The target was an ArnR1-like winged helix-turn-helix domain-containing protein from Methanosarcinaceae.

Target sequence: MEELIGFVTGNNNRKKLLSVLGSKKEMDADRIAKTMHVFRPSVDKIIEEMMEKELLERQGDNYRLTELGITVERTIQNI

Starting nanobody, numbered sequentially along the chain: QVQLVESGGGLVQAGGSLRLSCAASGSVSNIINMGWYRQAPGKQRELVAAILRSGRTFYADSVKGRFTISRDNAKNTVYLQMNSLKPGDTAVYYCNLLKRADGDVPEYWGQGTQVTVSS

This is the structural model for those sequences.
């Protein structure tokens, strides 16, 4: 758990992505980039990293937090 | 609506053991995780342990190998077995539950139970 928290909190854009999706929201990558005010190639890289850590999953053209992703997001809020 | 009731806290000597229980009642469907946080006076609240719907468990580094989280699905109850207790484990322990509801992830907290470890 502490490793995953460190991974997310070590990058402001990882924190932003977690927060944007933290209420069970689904968004495609274009909508994520617009909401975060971040350049699309940077968002694509963050999405890839988050999926590799099993924090994010793809559903069609949309992305959402996994149960682990939700747990990490709420743990960060609670500590 | 979910209510969480903790029990099993108390005073114990260093090296001793305690078992915390947290019983969930009310609308207990679609649980994402249950877990335990702790907070000592003047310290930051920390996650102690969590158990996901899948059964996957997580522990703070400071409690790994000493504490075990488990769940009884029939009773909607989570347990924290605390072995080899140290004075640094002294804190109020809070049960926490996350569940899925359409369009939201509501969170519930217990009242807290005091654990005091004397040297």
């Amino acid at each position: 758990m502490e490793e995953l928290i460190g991974f997310v909190t070590g990058n402001n854009n990882r924190k932003k992505l977690l927060s944007v999706l933290g209420s069970k929201k689904e968004m495609d990558a274009d909508r994520i980039a617009k909401t975060m005010h971040v350049f699309r190639p940077s968002v694509d890289k963050i999405i890839e990293e988050m999926m590799e850590k099993e924090l994010l999953e793809r559903q069609g053209d949309n992305y959402r937090l996994t149960e682990l992703g939700i747990t990490v997001e709420r743990t960060i809020q609670n500590i | 609506q979910v209510q969480l009731v903790e029990s099993g806290g108390g005073l114990v000597q260093a090296g001793g053991s305690l078992r915390l229980s947290c019983a969930a009642s009310g609308s207990v469907s679609n649980i994402i995780n249950m877990g335990w946080y702790r907070q000592a006076p003047g310290k930051q609240r920390e996650l102690v342990a969590a158990i996901l719907r899948s059964g996957r468990t997580f522990y703070a580094d400071s409690v790994k190998g000493r504490f075990t989280i488990s769940r009884d699905n029939a009773k909607n109850t989570v347990y924290l077995q605390m072995n080899s207790l140290k004075p640094g484990d002294t804190a109020v322990y809070y049960c926490n539950l996350l569940k899925r509801a359409d369009g939201d992830v509501p969170e519930y907290w217990g009242q807290g139970t005091q654990v005091t470890v004397s040297s």

All structures and binding changes described here were computed by a model, not measured.

## Position 107

The CDR3 substitution E107→S was predicted to bind more weakly than the starting template. The glutamate had hydrogen-bonded to target N78, whereas serine kept no steady contact, probably being too short to reach.

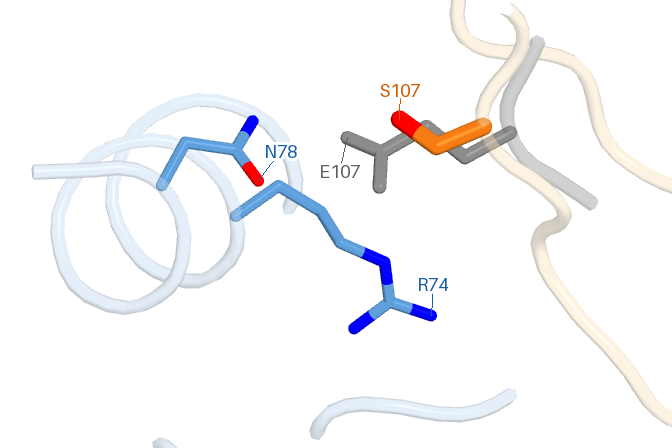
E107→S beside target R74 and N78, with the old side chain in gray, the new one in orange and target residues in blue. Dashes in these pictures mark polar contacts in a single prediction; only those that persist from model to model count as bonds in the text.

## Positions 56 and 102

Combining R56→F in CDR2 with D102→W in CDR3 gave a far poorer predicted binder, with no reliable pose. Phenylalanine could not replace the arginine's salt bridge to target E54, while tryptophan added bulk where aspartate had made no steady contact. Either could have been responsible.

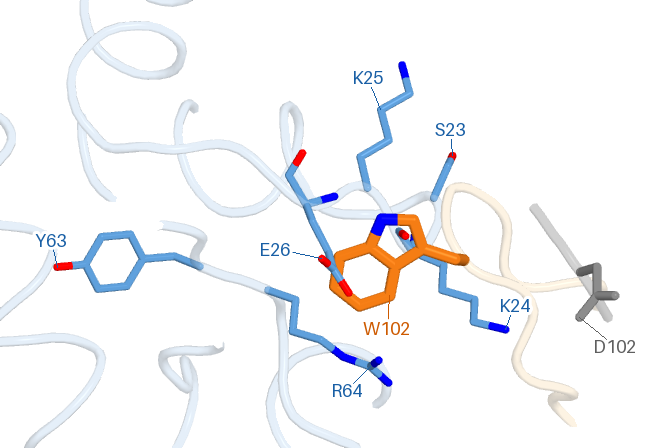
D102→W, overlaid on the template's pose, near target S23, K24, K25 and R64.

## Position 103

With G103→S in CDR3, the mutant came out far behind in the prediction and could not be placed confidently. Glycine had only grazed target S23 and K24, so contacts explained little. The loop may have needed a backbone conformation that glycine adopts most easily.

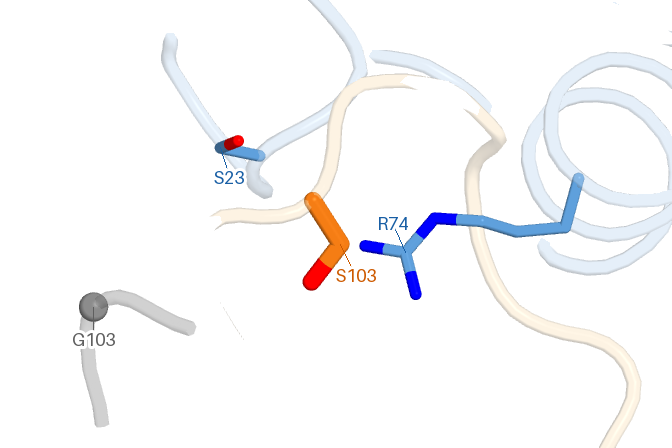
G103→S, overlaid on the template's pose, near target S23 and R74.

## Position 104

D104→N left predicted binding about the same, and the template was retained. This CDR3 aspartate had lightly touched target S23 and K24, and asparagine still brushed K24. The negative charge appeared dispensable.

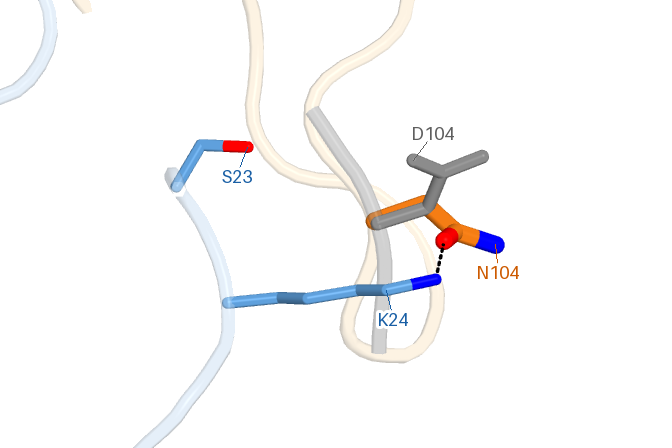
D104→N beside target S23 and K24.

## Position 100

The CDR3 mutant R100→I was predicted to bind far worse. Arginine had rested against target K24, close to the like charges of K24 and R64, yet removing its charge left no credible pose. A branched, nonpolar side chain may have suited this polar edge poorly.

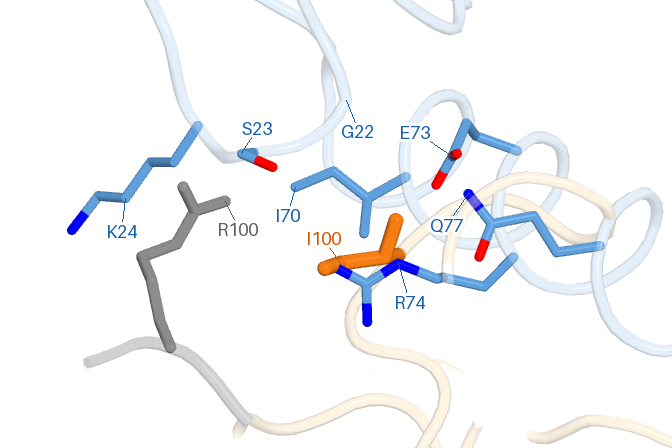
R100→I, overlaid on the template's pose, near target S23, K24, I70 and R74.

## Positions 32 and 33

Together, I32→V and N33→L in CDR1 came out far behind in the prediction, with no dependable pose. Binder I32 had lain against target E67 and I70, and N33 had hydrogen-bonded to target T71. Valine offered less packing surface and leucine no hydrogen-bonding group, but their effects could not be separated.

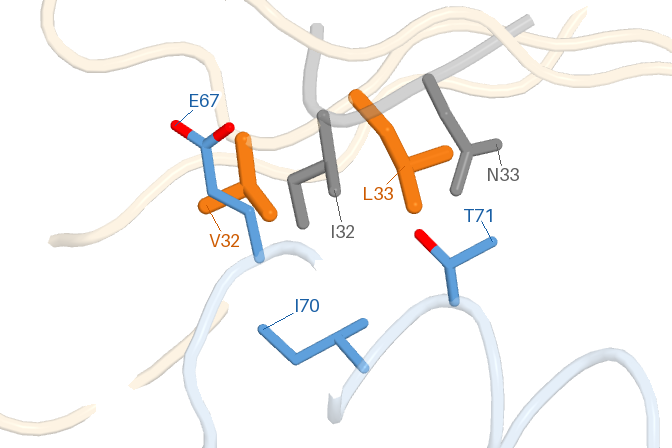
I32→V and N33→L near target E67, I70 and T71.

## Position 33

N33→S was predicted to bind more tightly and became the template. Serine barely reached target T71, giving up the asparagine's hydrogen bond, so the gain did not come from a new contact. A smaller polar residue may have let CDR1 settle more easily against the helix.

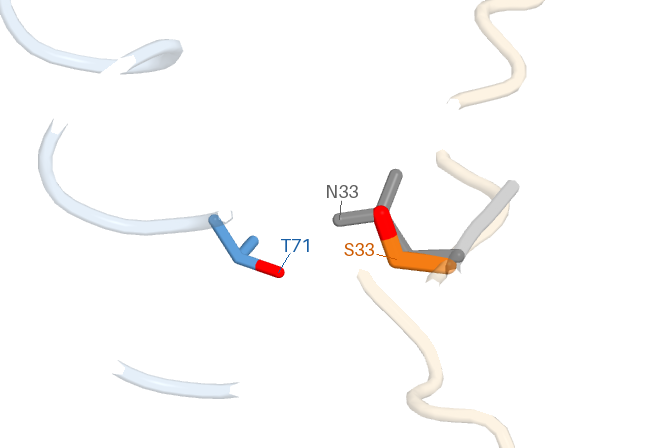
N33→S beside target T71.

## Positions 53 and 54

The CDR2 pair R53→S and S54→A made little difference to predicted binding and was not carried forward. Serine 53 hydrogen-bonded to target E67, against which arginine had packed, and position 54 only skimmed E67 in either form. One interaction seemed to substitute for the other.

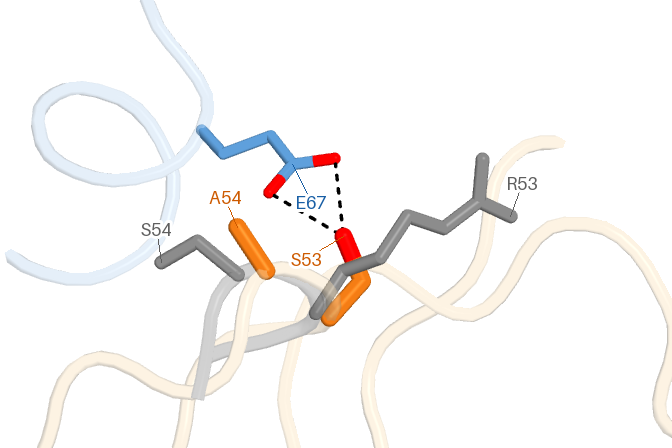
R53→S and S54→A beside target E67.

## Position 52

L52→H in CDR2 produced a far poorer predicted binder whose placement was uncertain. Leucine had packed against target L68 and T71, and a rigid, polar ring probably matched this largely nonpolar helical surface badly.

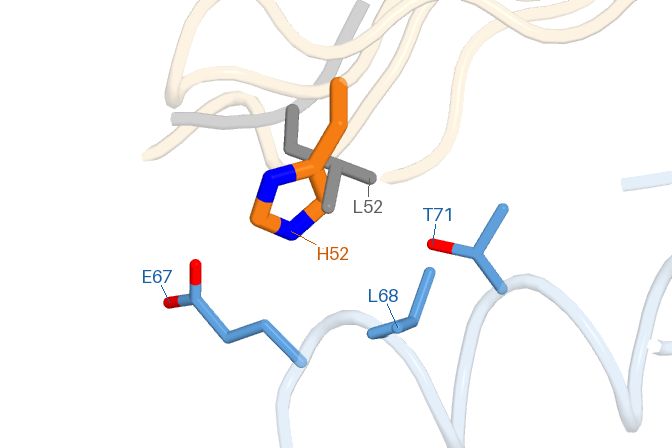
L52→H near target E67, L68 and T71.

## Position 100 revisited

R100→K came out ahead in the prediction and joined S33 in the template. Arginine had by now only grazed target S23 and I70, and lysine made no steady contact. Elsewhere, the backbone of binder G103 gained a hydrogen bond to target K25, while binder R53 and V105 lost their packing against target E67 and S23, respectively. The benefit was plausibly indirect, with lysine, unlike isoleucine, keeping a flexible, charged side chain as the loop adjusted.

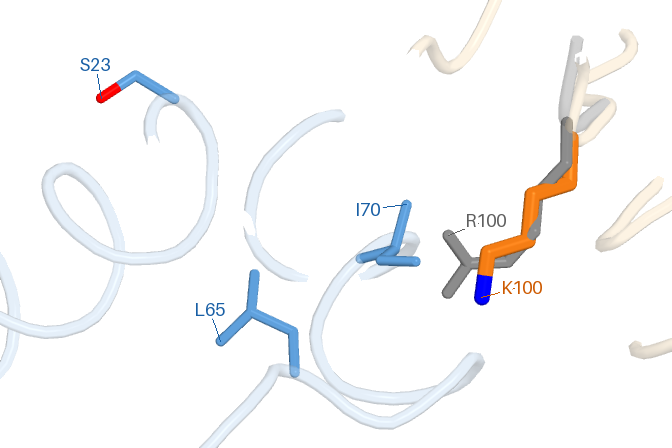
R100→K near target S23, L65 and I70.

## Position 101

Predicted binding was essentially unchanged by A101→R in CDR3, which was not kept. Neither residue engaged the target steadily. Binder K100 gained packing against target I70, while G103 lost its hydrogen bond to target K25.

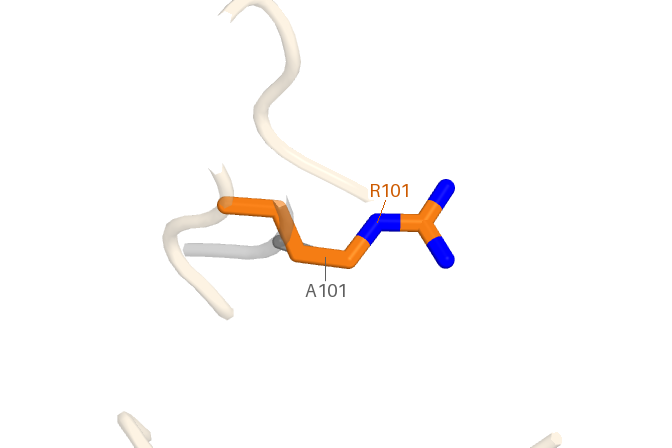
A101→R, with no target residue close enough to be drawn.

## Positions 96 and 98

The double mutant N96→K and L98→H was predicted to bind far more weakly and yielded no trustworthy pose. In CDR3, N96 had just touched target N78, and L98 had packed against target R74. A positive charge near that arginine or the loss of leucine's nonpolar surface could each have contributed.

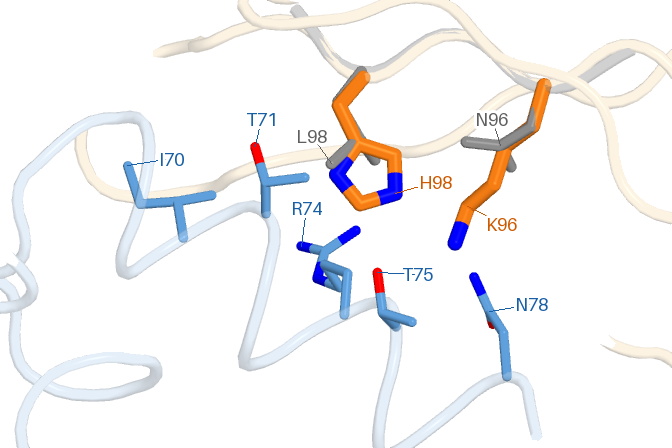
N96→K and L98→H, overlaid on the template's pose, near target T71, R74, T75 and N78.

## Position 99

K99→R drew level with the template in the prediction and was not adopted. This conservative CDR3 substitution made no steady target contact before or after. Binder R53 regained its packing against target E67, and G103 lost its hydrogen bond to target K25.

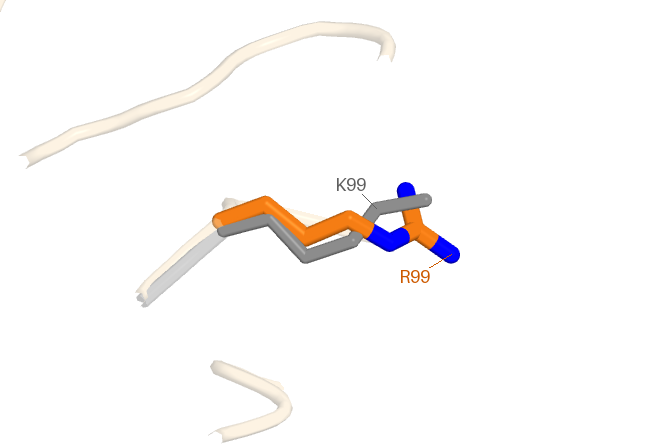
K99→R, with no target residue near enough to be shown.

## Positions 52 and 58

L52→V with F58→L, both in CDR2, gave a better predicted binder and became the template. Valine kept the contacts with target L68 and T71 and added E67. Leucine 58 stayed against target L68 but exchanged M1 for E2.

The changes extended beyond CDR2. Binder S33 now packed against and hydrogen-bonded to target T71, and framework Y37 packed against target T75. Binder L47 lost contact with target M1, and D61 no longer pressed against the like-charged target E2. Smaller nonpolar side chains may have let the nanobody sit closer to the helix, although neither substitution could be credited alone.

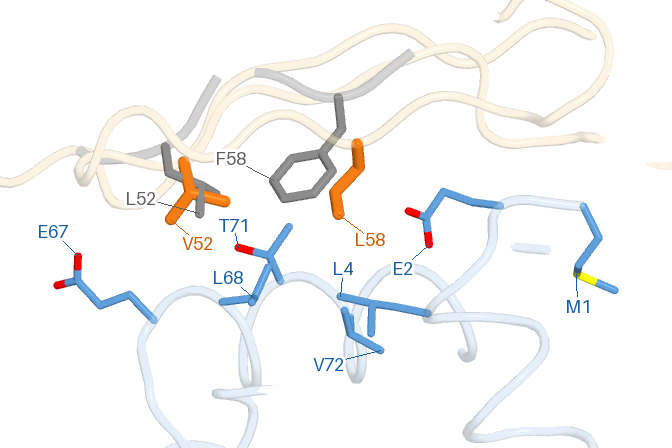
L52→V and F58→L near target M1, E2, E67, L68 and T71.

## Position 58

L58→N was predicted to bind far worse. The pose shifted, and position 58 left target E2 and L68 to hydrogen-bond with T9 and the G6 backbone, lying against T9 and G10. Binder Y37 lost its hydrogen bond to target T75 and its packing on T75 and I79. The new polar contacts apparently could not replace a nonpolar anchor at L68.

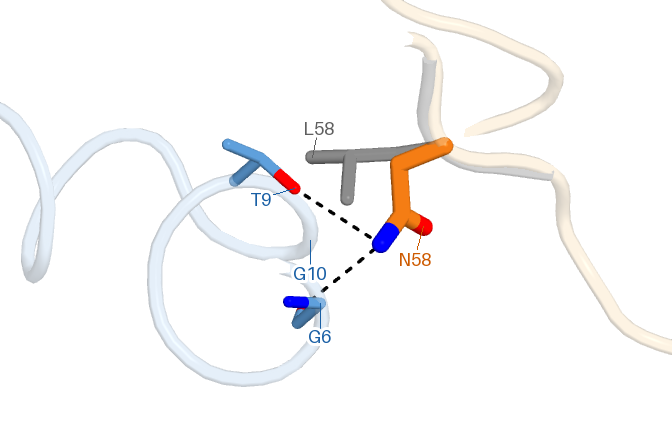
L58→N, with the old binder overlaid on the new pose, near target G6, T9 and G10.

## Position 32

I32→P fell far behind in the prediction, with no well-defined pose. Proline removed the isoleucine that had covered target E67 and I70, and its constrained backbone may also have distorted CDR1.

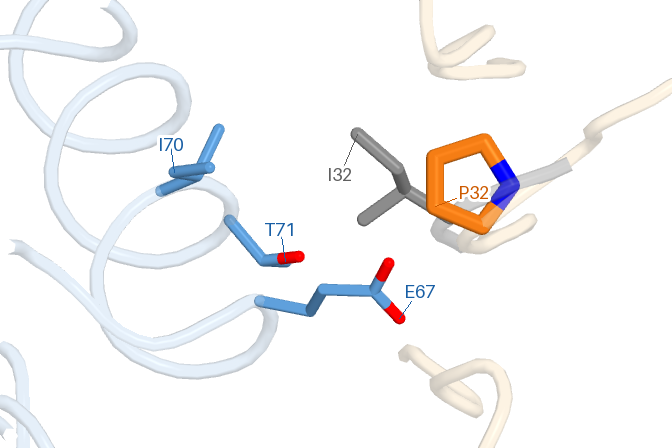
I32→P, overlaid on the template's pose, near target E67, I70 and T71.

## Position 98

The L98→E mutant was a poorer predicted binder, and the template stood. Glutamate still packed against target R74 and added a salt bridge to it, but binder V105 lost its packing on that arginine. Nonpolar contact along the arginine's side chain seemed more valuable than a charge partner at this position.

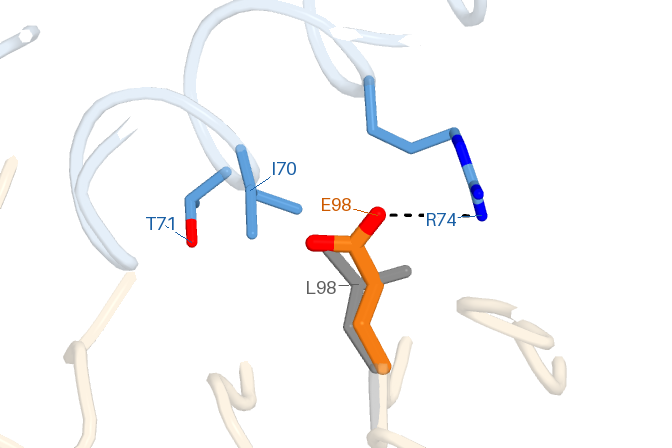
L98→E near target I70, T71 and R74.

## The resulting design

The best design carried N33→S, L52→V, F58→L and R100→K. It was predicted to bind far more tightly than the starting nanobody, with a confidently modelled interface.

Final sequence: QVQLVESGGGLVQAGGSLRLSCAASGSVSNIISMGWYRQAPGKQRELVAAIVRSGRTLYADSVKGRFTISRDNAKNTVYLQMNSLKPGDTAVYYCNLLKKADGDVPEYWGQGTQVTVSS

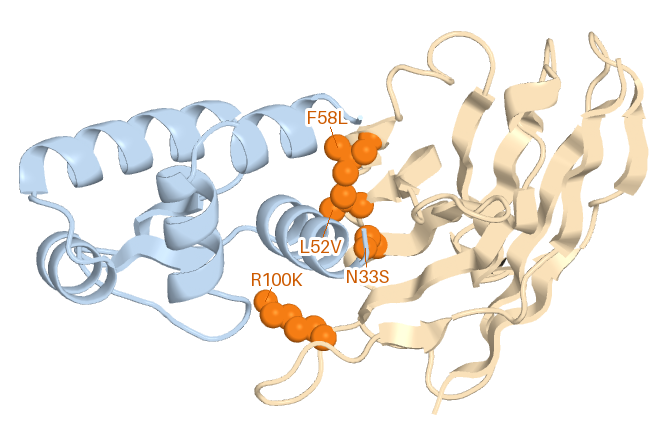
The final complex, with the target in pale blue, the binder in pale orange and side chains that differ from the start as orange spheres.

## What the target favored

The predictions favored a binder lying along the target helix from E67 to N78, with aliphatic side chains at the center: I32 against E67 and I70, V52 and L58 around L68, and L98 and V105 against R74. Binder position 33 did best with a small polar residue facing target T71.

Polar contacts framed this core. Binder E107 reached target R74 and N78, and serine there weakened predicted binding. Binder R53, R56 and K64 formed salt bridges with target E67, E54 and E3, respectively, although none was tested alone. Framework Y37, R45 and W109 gathered around target N78 and were never varied.

In CDR3, the predictions favored lysine at 100 and glycine at 103, despite their sparse contacts, and tolerated the substitutions tried at 99, 101 and 104. They argued against proline at 32, isoleucine at 100, and polar or charged replacements at 52, 58 and 98, even where these created a hydrogen bond or salt bridge.